Fitting a nanobody to the vancomycin high temperature exclusion protein

This site on the vancomycin high temperature exclusion protein from Roseobacteraceae mixes greasy side chains, charges and loop backbone. A binder must cover the nonpolar parts while making up for the water it displaces from the polar ones. All structures and binding outcomes here are computed predictions, not measurements.

Target: MKDAVNHGPVALVLGAAVWQGGRASPSLRRRAGHAAQLWLDGKVRAIVVSGGVGLHPPSEAQVMAAICIEAGVPEGAVFREEQATNTWENIERSRALLERIGAREVVIVTDGYHAPRARMMARRMGLEARSDCPRRDYPLTWGMVKLRLREAMAYLYTWSRGFTG

Starting nanobody: QVKLEESGGGSVQAGGSLRLSCAASGHISSGAVMGWFRQVPGKEREGVARIVLSTGRTWYADSVRDRFTISQDNAKNTVYLQMNSLKLEDTAIYYCTLIEFVNPETANILFVWGQGTQVTVSS

The two are predicted to dock like this:
């Protein structure tokens, strides 16, 4: 049995911190590794990694691309967006790449607590988006509770802008 | 166009070994990925092992790691799946797969499935 052309979904991986020396933070490594596994499992046909330079070079996108390639994703399946500085820009600046590669459905890869807001932003930009996130494999800490509370507030703010805008 | 020719399936007792082969004919671009999926009747297909032909890098499902080995030969375009220490749960139809880039700039790919070969492990 043969398929002439595969028009399957495309992963969009949202960046996270790059540590000193160009090392991936645990969050960045989890996200990139998960996207690589989606590709290797045939669940996406391509991966767009998005994120600019934070406190430490190189860009988040470069580090994520290297992780995917080391995991066995061919270079030709990995596309880099290296200018974004926030979630809105991750998605907005990746739209041209997504259009160029003919992406119909976008699979957002980020941490689970962040996924609802990322999906909402993508849908407001006209993207058909769902999320597929790495498992949480670290204990729930007070810092994580605060992060979830901040994300909930950011979600409500983003939602309210759509109603007033 | 690329065609896949599979061989090597069959029946074996638990603890035994089988070796699957898959030869891809036709032009294969650099960066092509070959591998194996398997399907137990009534369940979804699951990835078993993959190899990037240009680099030789490999990946395995956790359930087969340390028991299965994917490799390619020097003639290229042929991959092997050595299945050792087979268990009853390894019984499935095994499909050779190939991913080839038709247009690298847009990641347009050709995803090719083999006909499938039955592997049956008995106690």
């Amino acid at each position: 049995m043969k398929d002439a052309v595969n028009h399957g979904p495309v992963a969009l991986v949202l960046g996270a911190a790059v540590w000193q020396g160009g090392r991936a933070s645990p969050s960045l490594r989890r996200r990139a590794g998960h996207a690589a596994q989606l590709w290797l499992d045939g669940k996406v046909r391509a991966i767009v990694v998005s994120g600019g330079v934070g406190l430490h070079p190189p860009s988040e996108a470069q580090v994520m691309a290297a992780i995917c390639i080391e995991a066995g994703v061919p270079e030709g399946a990995v596309f880099r967006e290296e200018q974004a500085t926030n979630t809105w820009e991750n998605i907005e600046r990746s739209r041209a790449l997504l259009e160029r590669i003919g992406a119909r459905e976008v699979v957002i890869v980020t941490d689970g607590y962040h996924a609802p807001r990322a999906r909402m932003m993508a849908r407001r930009m006209g993207l058909e988006a769902r999320s597929d996130c790495p498992r949480r494999d670290y204990p729930l800490t007070w810092g994580m509770v605060k992060l979830r509370l901040r994300e909930a507030m950011a979600y409500l703010y983003t939602w309210s802008r759509g109603f007033t805008g | 166009q690329v065609k896949l020719e599979e061989s090597g399936g069959g029946s074996v007792q638990a603890g035994g070994s089988l070796r699957l082969s898959c030869a891809a004919s036709g032009h294969i671009s650099s960066g092509a990925v070959m591998g194996w999926f398997r399907q137990v009747p009534g369940k979804e297909r699951e990835g078993v092992a993959r190899i990037v032909l240009s680099t030789g890098r490999t990946w395995y499902a956790d359930s087969v790691r340390d028991r299965f080995t994917i490799s390619q030969d020097n003639a290229k375009n042929t991959v092997y799946l050595q299945m050792n220490s087979l268990k009853l749960e390894d019984t499935a139809i095994y499909y050779c797969t190939l991913i080839e880039f038709v247009n690298p700039e847009t990641a347009n790919i050709l995803f090719v499935w083999g006909q499938g070969t039955q592997v049956t492990v008995s106690s």

Numbering is sequential along each chain. Mutations are always in the nanobody, and each mutant is compared with the parent sequence, the best design so far.

Problem. Binder I99, I109 and F111 pack on target W39, R45 and G42, respectively. Would ordering I99E, I109S and F111L together give a better predicted binder?

Solution. No, a worse one, with no reliable pose. Trading hydrophobic bulk for charged or smaller groups probably weakens CDR3 packing, though no single mutation can be blamed.

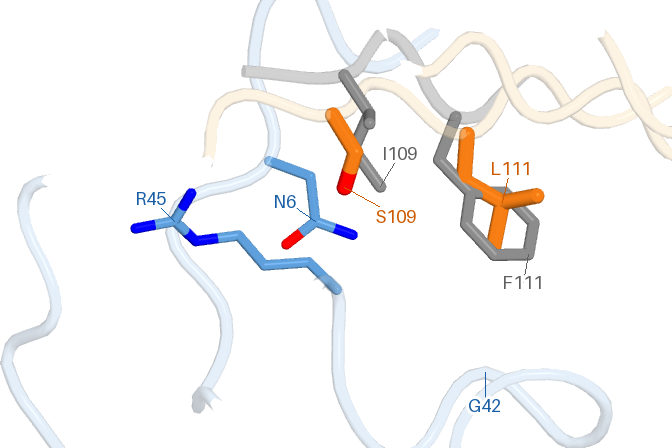
F111L and I109S near target N6, G42 and R45, with old side chains gray, new ones orange and target residues blue. Dashes in these pictures mark polar contacts in a single prediction; some don't hold up in repeat predictions, and the text doesn't count them.

Problem. In CDR2, R50 packs on target L40 and hydrogen-bonds to its backbone, while W59 covers target L40 and A71. R50F with W59H: good idea or bad?

Solution. Bad idea; predicted binding drops and the pose becomes uncertain. Phenylalanine cannot donate that hydrogen bond, and histidine offers less surface, so either could be responsible.

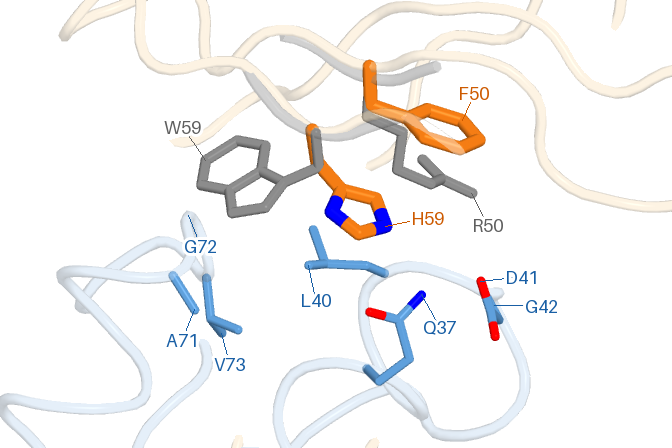
R50F and W59H near target L40, D41 and A71.

Problem. Binder W59 rests on target L40 and A71, and F111 on target G42. Is the nanobody predicted to bind worse after W59Y and F111D?

Solution. Yes, worse, without a dependable placement. Tyrosine stays aromatic, but aspartate replaces a ring with a charge near acidic target D41, a plausible but untested cause.

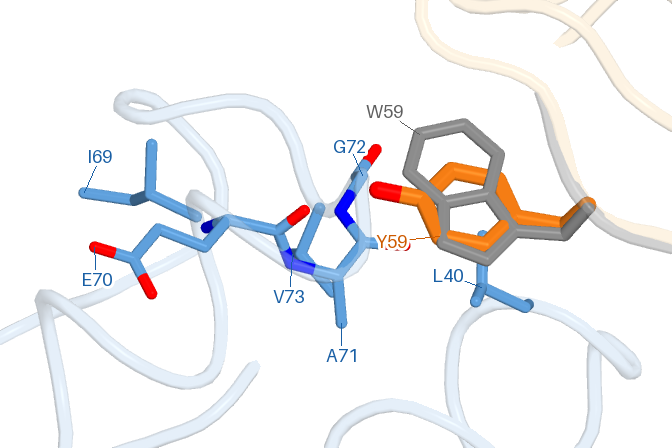
W59Y near target L40, E70 and A71.

Problem. Binder G31 grazes target P74, F101 packs on target P74, G76 and A77, and I109 on target R45. Would G31K, F101E and I109D improve predicted binding?

Solution. No, it worsens, and no convincing pose emerges. Burying new charges is likely costly, and any attraction between D109 and target R45 seems insufficient to compensate.

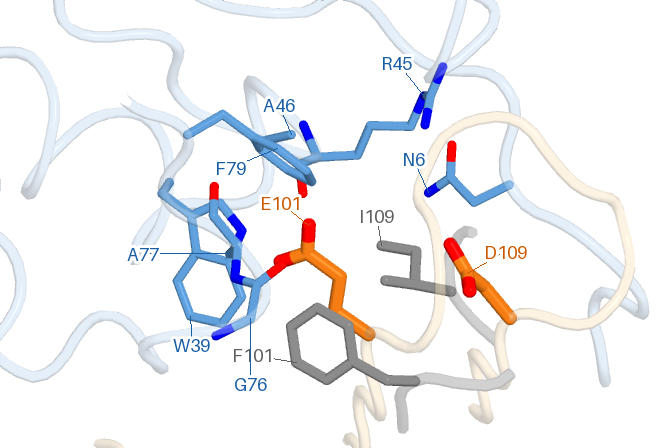
F101E and I109D near target R45, G76 and A77.

Problem. V33 in CDR1 packs on target W39 and P74. Is V33A a good idea?

Solution. A bad one; modelled affinity falls and the pose is in doubt. Removing two methyl groups probably leaves a gap against these rings.

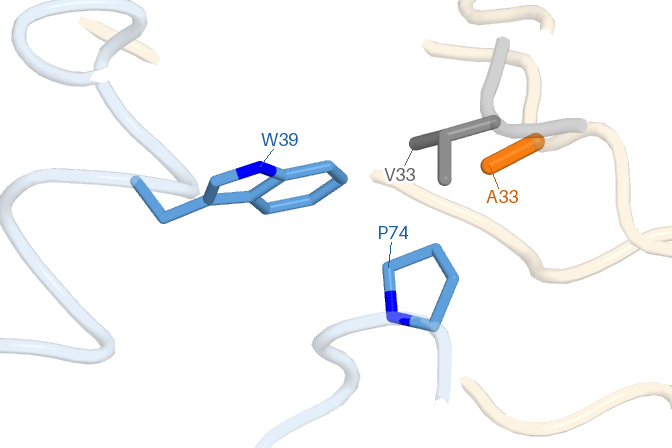
V33A beside target W39 and P74.

Problem. Binder R57 packs on target E70 and hydrogen-bonds to its backbone; F101 lies on target P74, G76 and A77. Do R57T and F101I make a worse predicted binder?

Solution. No, a far better one, which becomes the parent sequence. T57 hardly reaches target E70, while I101 keeps the same partners. Binder R50 gains a hydrogen bond to target Q37 and a salt bridge to target D41, and binder N108 bonds to target H7, although W59 leaves target L40. A smaller residue at 101 may let the nanobody seat better, but this pair alone cannot assign credit.

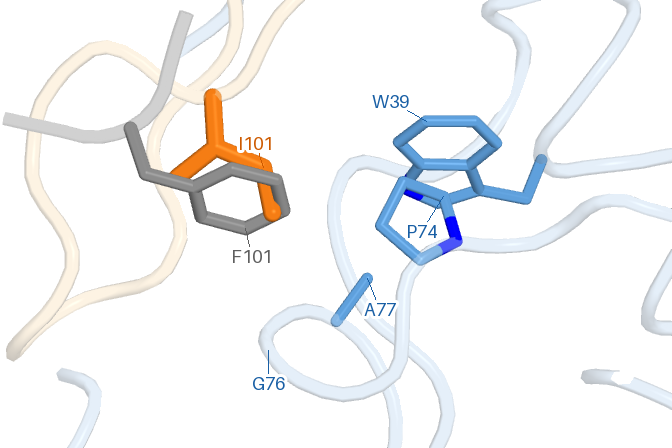
F101I beside target W39, P74, G76 and A77.

Problem. Binder I101 covers target P74, G76 and A77, and E105 brushes target R100 and I101. Binder I109 packs on target N6, W39 and R45, sharing a backbone hydrogen bond with N6. Would ordering I101D, E105K and I109F give a better predicted binder?

Solution. No, a far worse one, with no trustworthy pose. Charge on a nonpolar patch, lysine near an arginine and crowding at 109 are all possible causes.

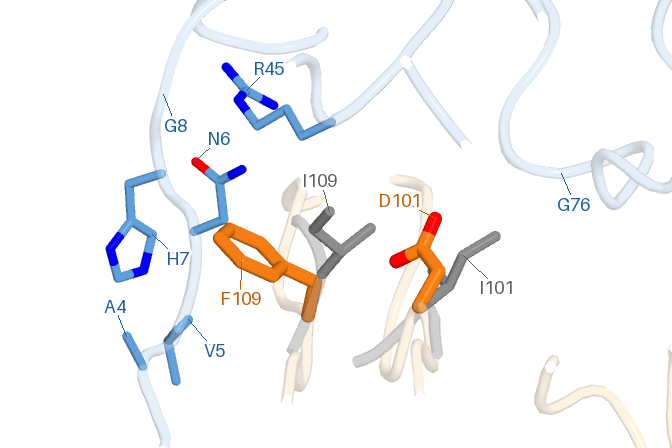
I101D and I109F near target N6, R45 and G76.

Problem. Binder I101 sits against target P74, G76 and A77. Restoring the ring with I101F while keeping T57: good idea or bad?

Solution. Bad idea; predicted binding drops sharply. F101 touches the same residues, but binder R50 loses its bond to target Q37. The ring may hold the nanobody slightly out of position, and the reversal suggests that F101I drove the earlier gain.

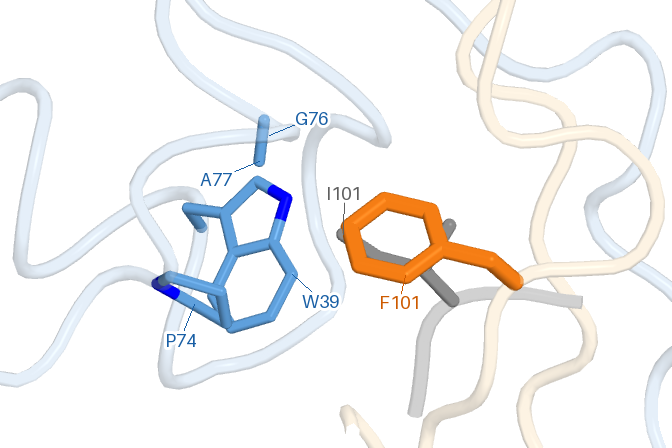
I101F beside target W39, P74, G76 and A77.

Problem. Binder G31 only skims target P74. Is predicted binding worse after G31N?

Solution. No, about the same, so the parent sequence stays. Asparagine also just skims the proline, suggesting room to spare but little to gain.

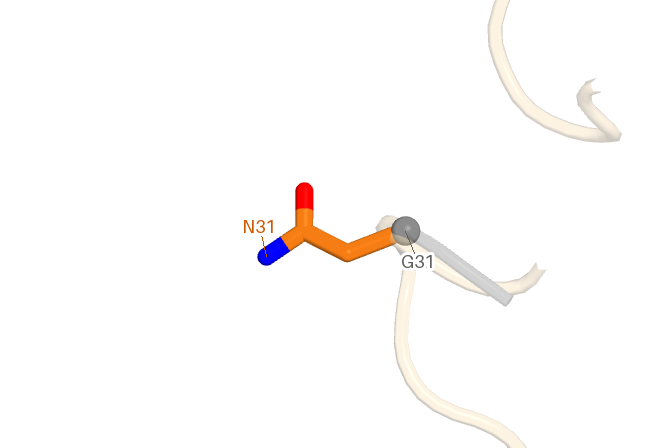
G31N, with no target residue near enough to draw.

Problem. Binder I99 packs on target W39, I109 on target N6, W39 and R45, and L110 on target A4. Would I99K, I109L and L110M give a better predicted binder?

Solution. No, a much worse one, with an uncertain pose. Charge at 99 is a suspect, since glutamate there also accompanied a loss, but neither substitution is tested alone.

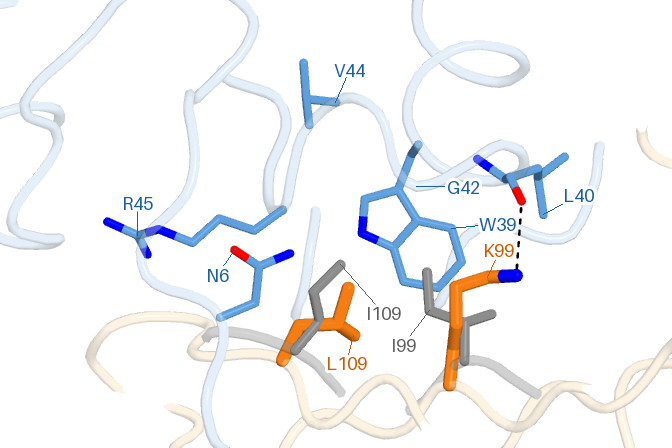
I99K and I109L near target N6, W39 and R45.

Problem. Binder R50 engages target Q37, L40 and D41, and I101 covers target P74, G76 and A77. Binder F111 packs on target D41 and G42 and makes a backbone hydrogen bond with target A4. Are R50L, I101V and F111D a good idea?

Solution. No; expected affinity falls steeply, leaving no credible pose. Removing the salt bridge while putting an acid beside target D41 is probably unfavorable, and valine's contribution is unknown.

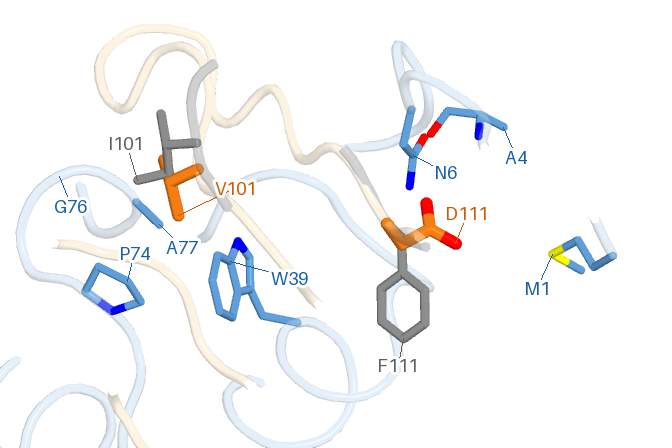
I101V and F111D near target A4, W39 and P74.

Problem. Binder A107 packs on target F79, and F111 on target D41 and G42. Is the nanobody predicted to bind worse after A107V and F111Y?

Solution. Yes, far worse, and it cannot be placed reliably. Both mutations add only a little bulk, so at least one position may be a tight fit.

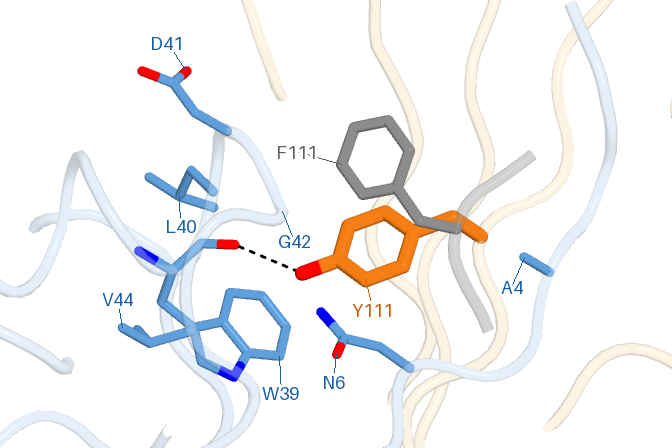
F111Y near target A4, D41 and G42.

Problem. Binder I101 contacts target P74, G76 and A77. Would ordering I101L give a better predicted binder?

Solution. Yes, and it becomes the parent sequence. Leucine keeps those partners, while binder V52 loses its packing on target G72 and binder N108 a hydrogen bond to target R45. The contacts do not explain the gain; branching farther from the backbone may simply fit better.

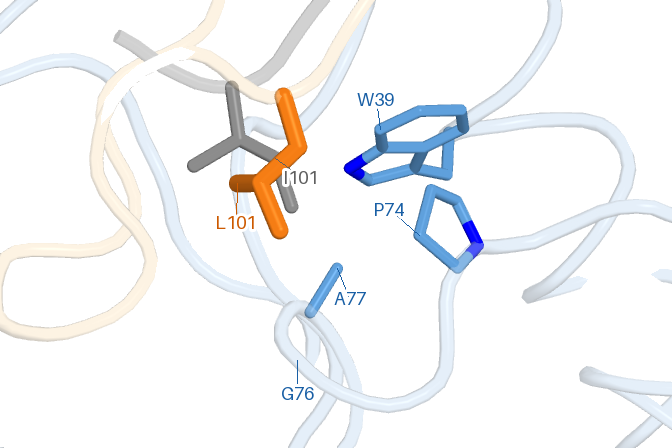
I101L beside target W39, P74, G76 and A77.

Problem. Binder G31, T57 and E100 now make no lasting target contact. G31N, T57R and E100M: good idea or bad?

Solution. Good idea; predicted affinity rises, and all three are carried forward. N31 packs on target P74, R57 regains its packing and backbone hydrogen bond at target E70, and M100 has no steady partner. Arginine's reach plausibly helps, but the credit cannot be divided.

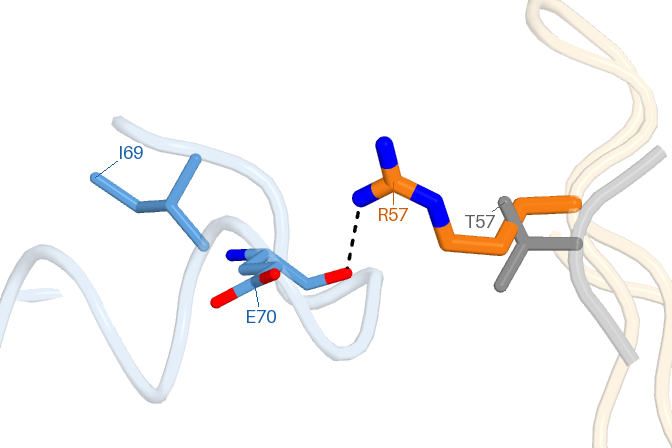
T57R beside target I69 and E70.

Problem. Binder A107 lies against target F79. Does A107W make a worse predicted binder?

Solution. Yes, far worse, with no dependable pose. The indole probably finds no room, consistent with the loss in the mutant containing A107V.

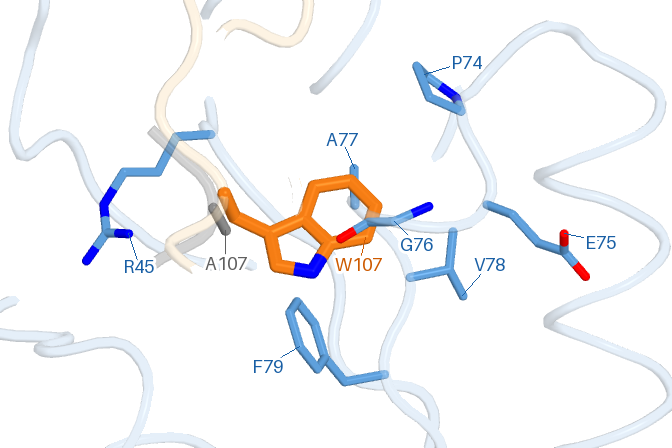
A107W near target R45, G76 and F79.

The best design differs from the start by G31N, E100M and F101L. It is predicted to bind far better, with a confidently modelled interface.

Final nanobody: QVKLEESGGGSVQAGGSLRLSCAASGHISSNAVMGWFRQVPGKEREGVARIVLSTGRTWYADSVRDRFTISQDNAKNTVYLQMNSLKLEDTAIYYCTLIMLVNPETANILFVWGQGTQVTVSS

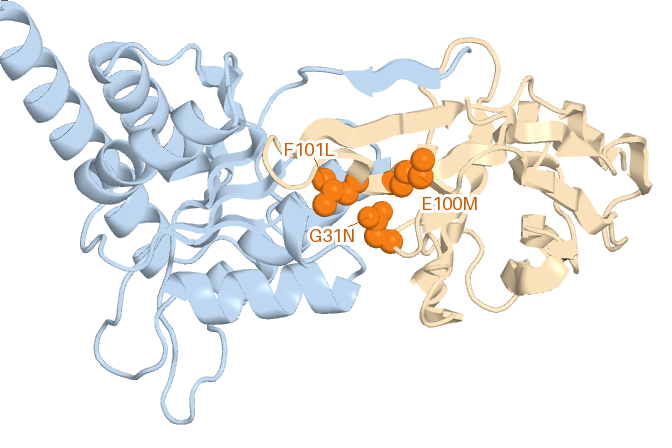
The final complex, with the target pale blue, the binder pale orange and side chains changed from the start as orange spheres.

The predictions favor a closely fitted nonpolar surface with well-placed arginines. At binder position 101, against target P74 and G76, leucine does best, then isoleucine, then phenylalanine. Position 107 favors small alanine against target F79, and position 33, finally resting on target L40, favors valine over alanine.

On less direct evidence, the predictions favor keeping binder I99 and I109 on target W39, F111 on target D41 and G42, R50 paired with target Q37 and D41, and R57 reaching target E70. They argue against new charges at the nonpolar contacts, bulk at 107 and trimming at 33.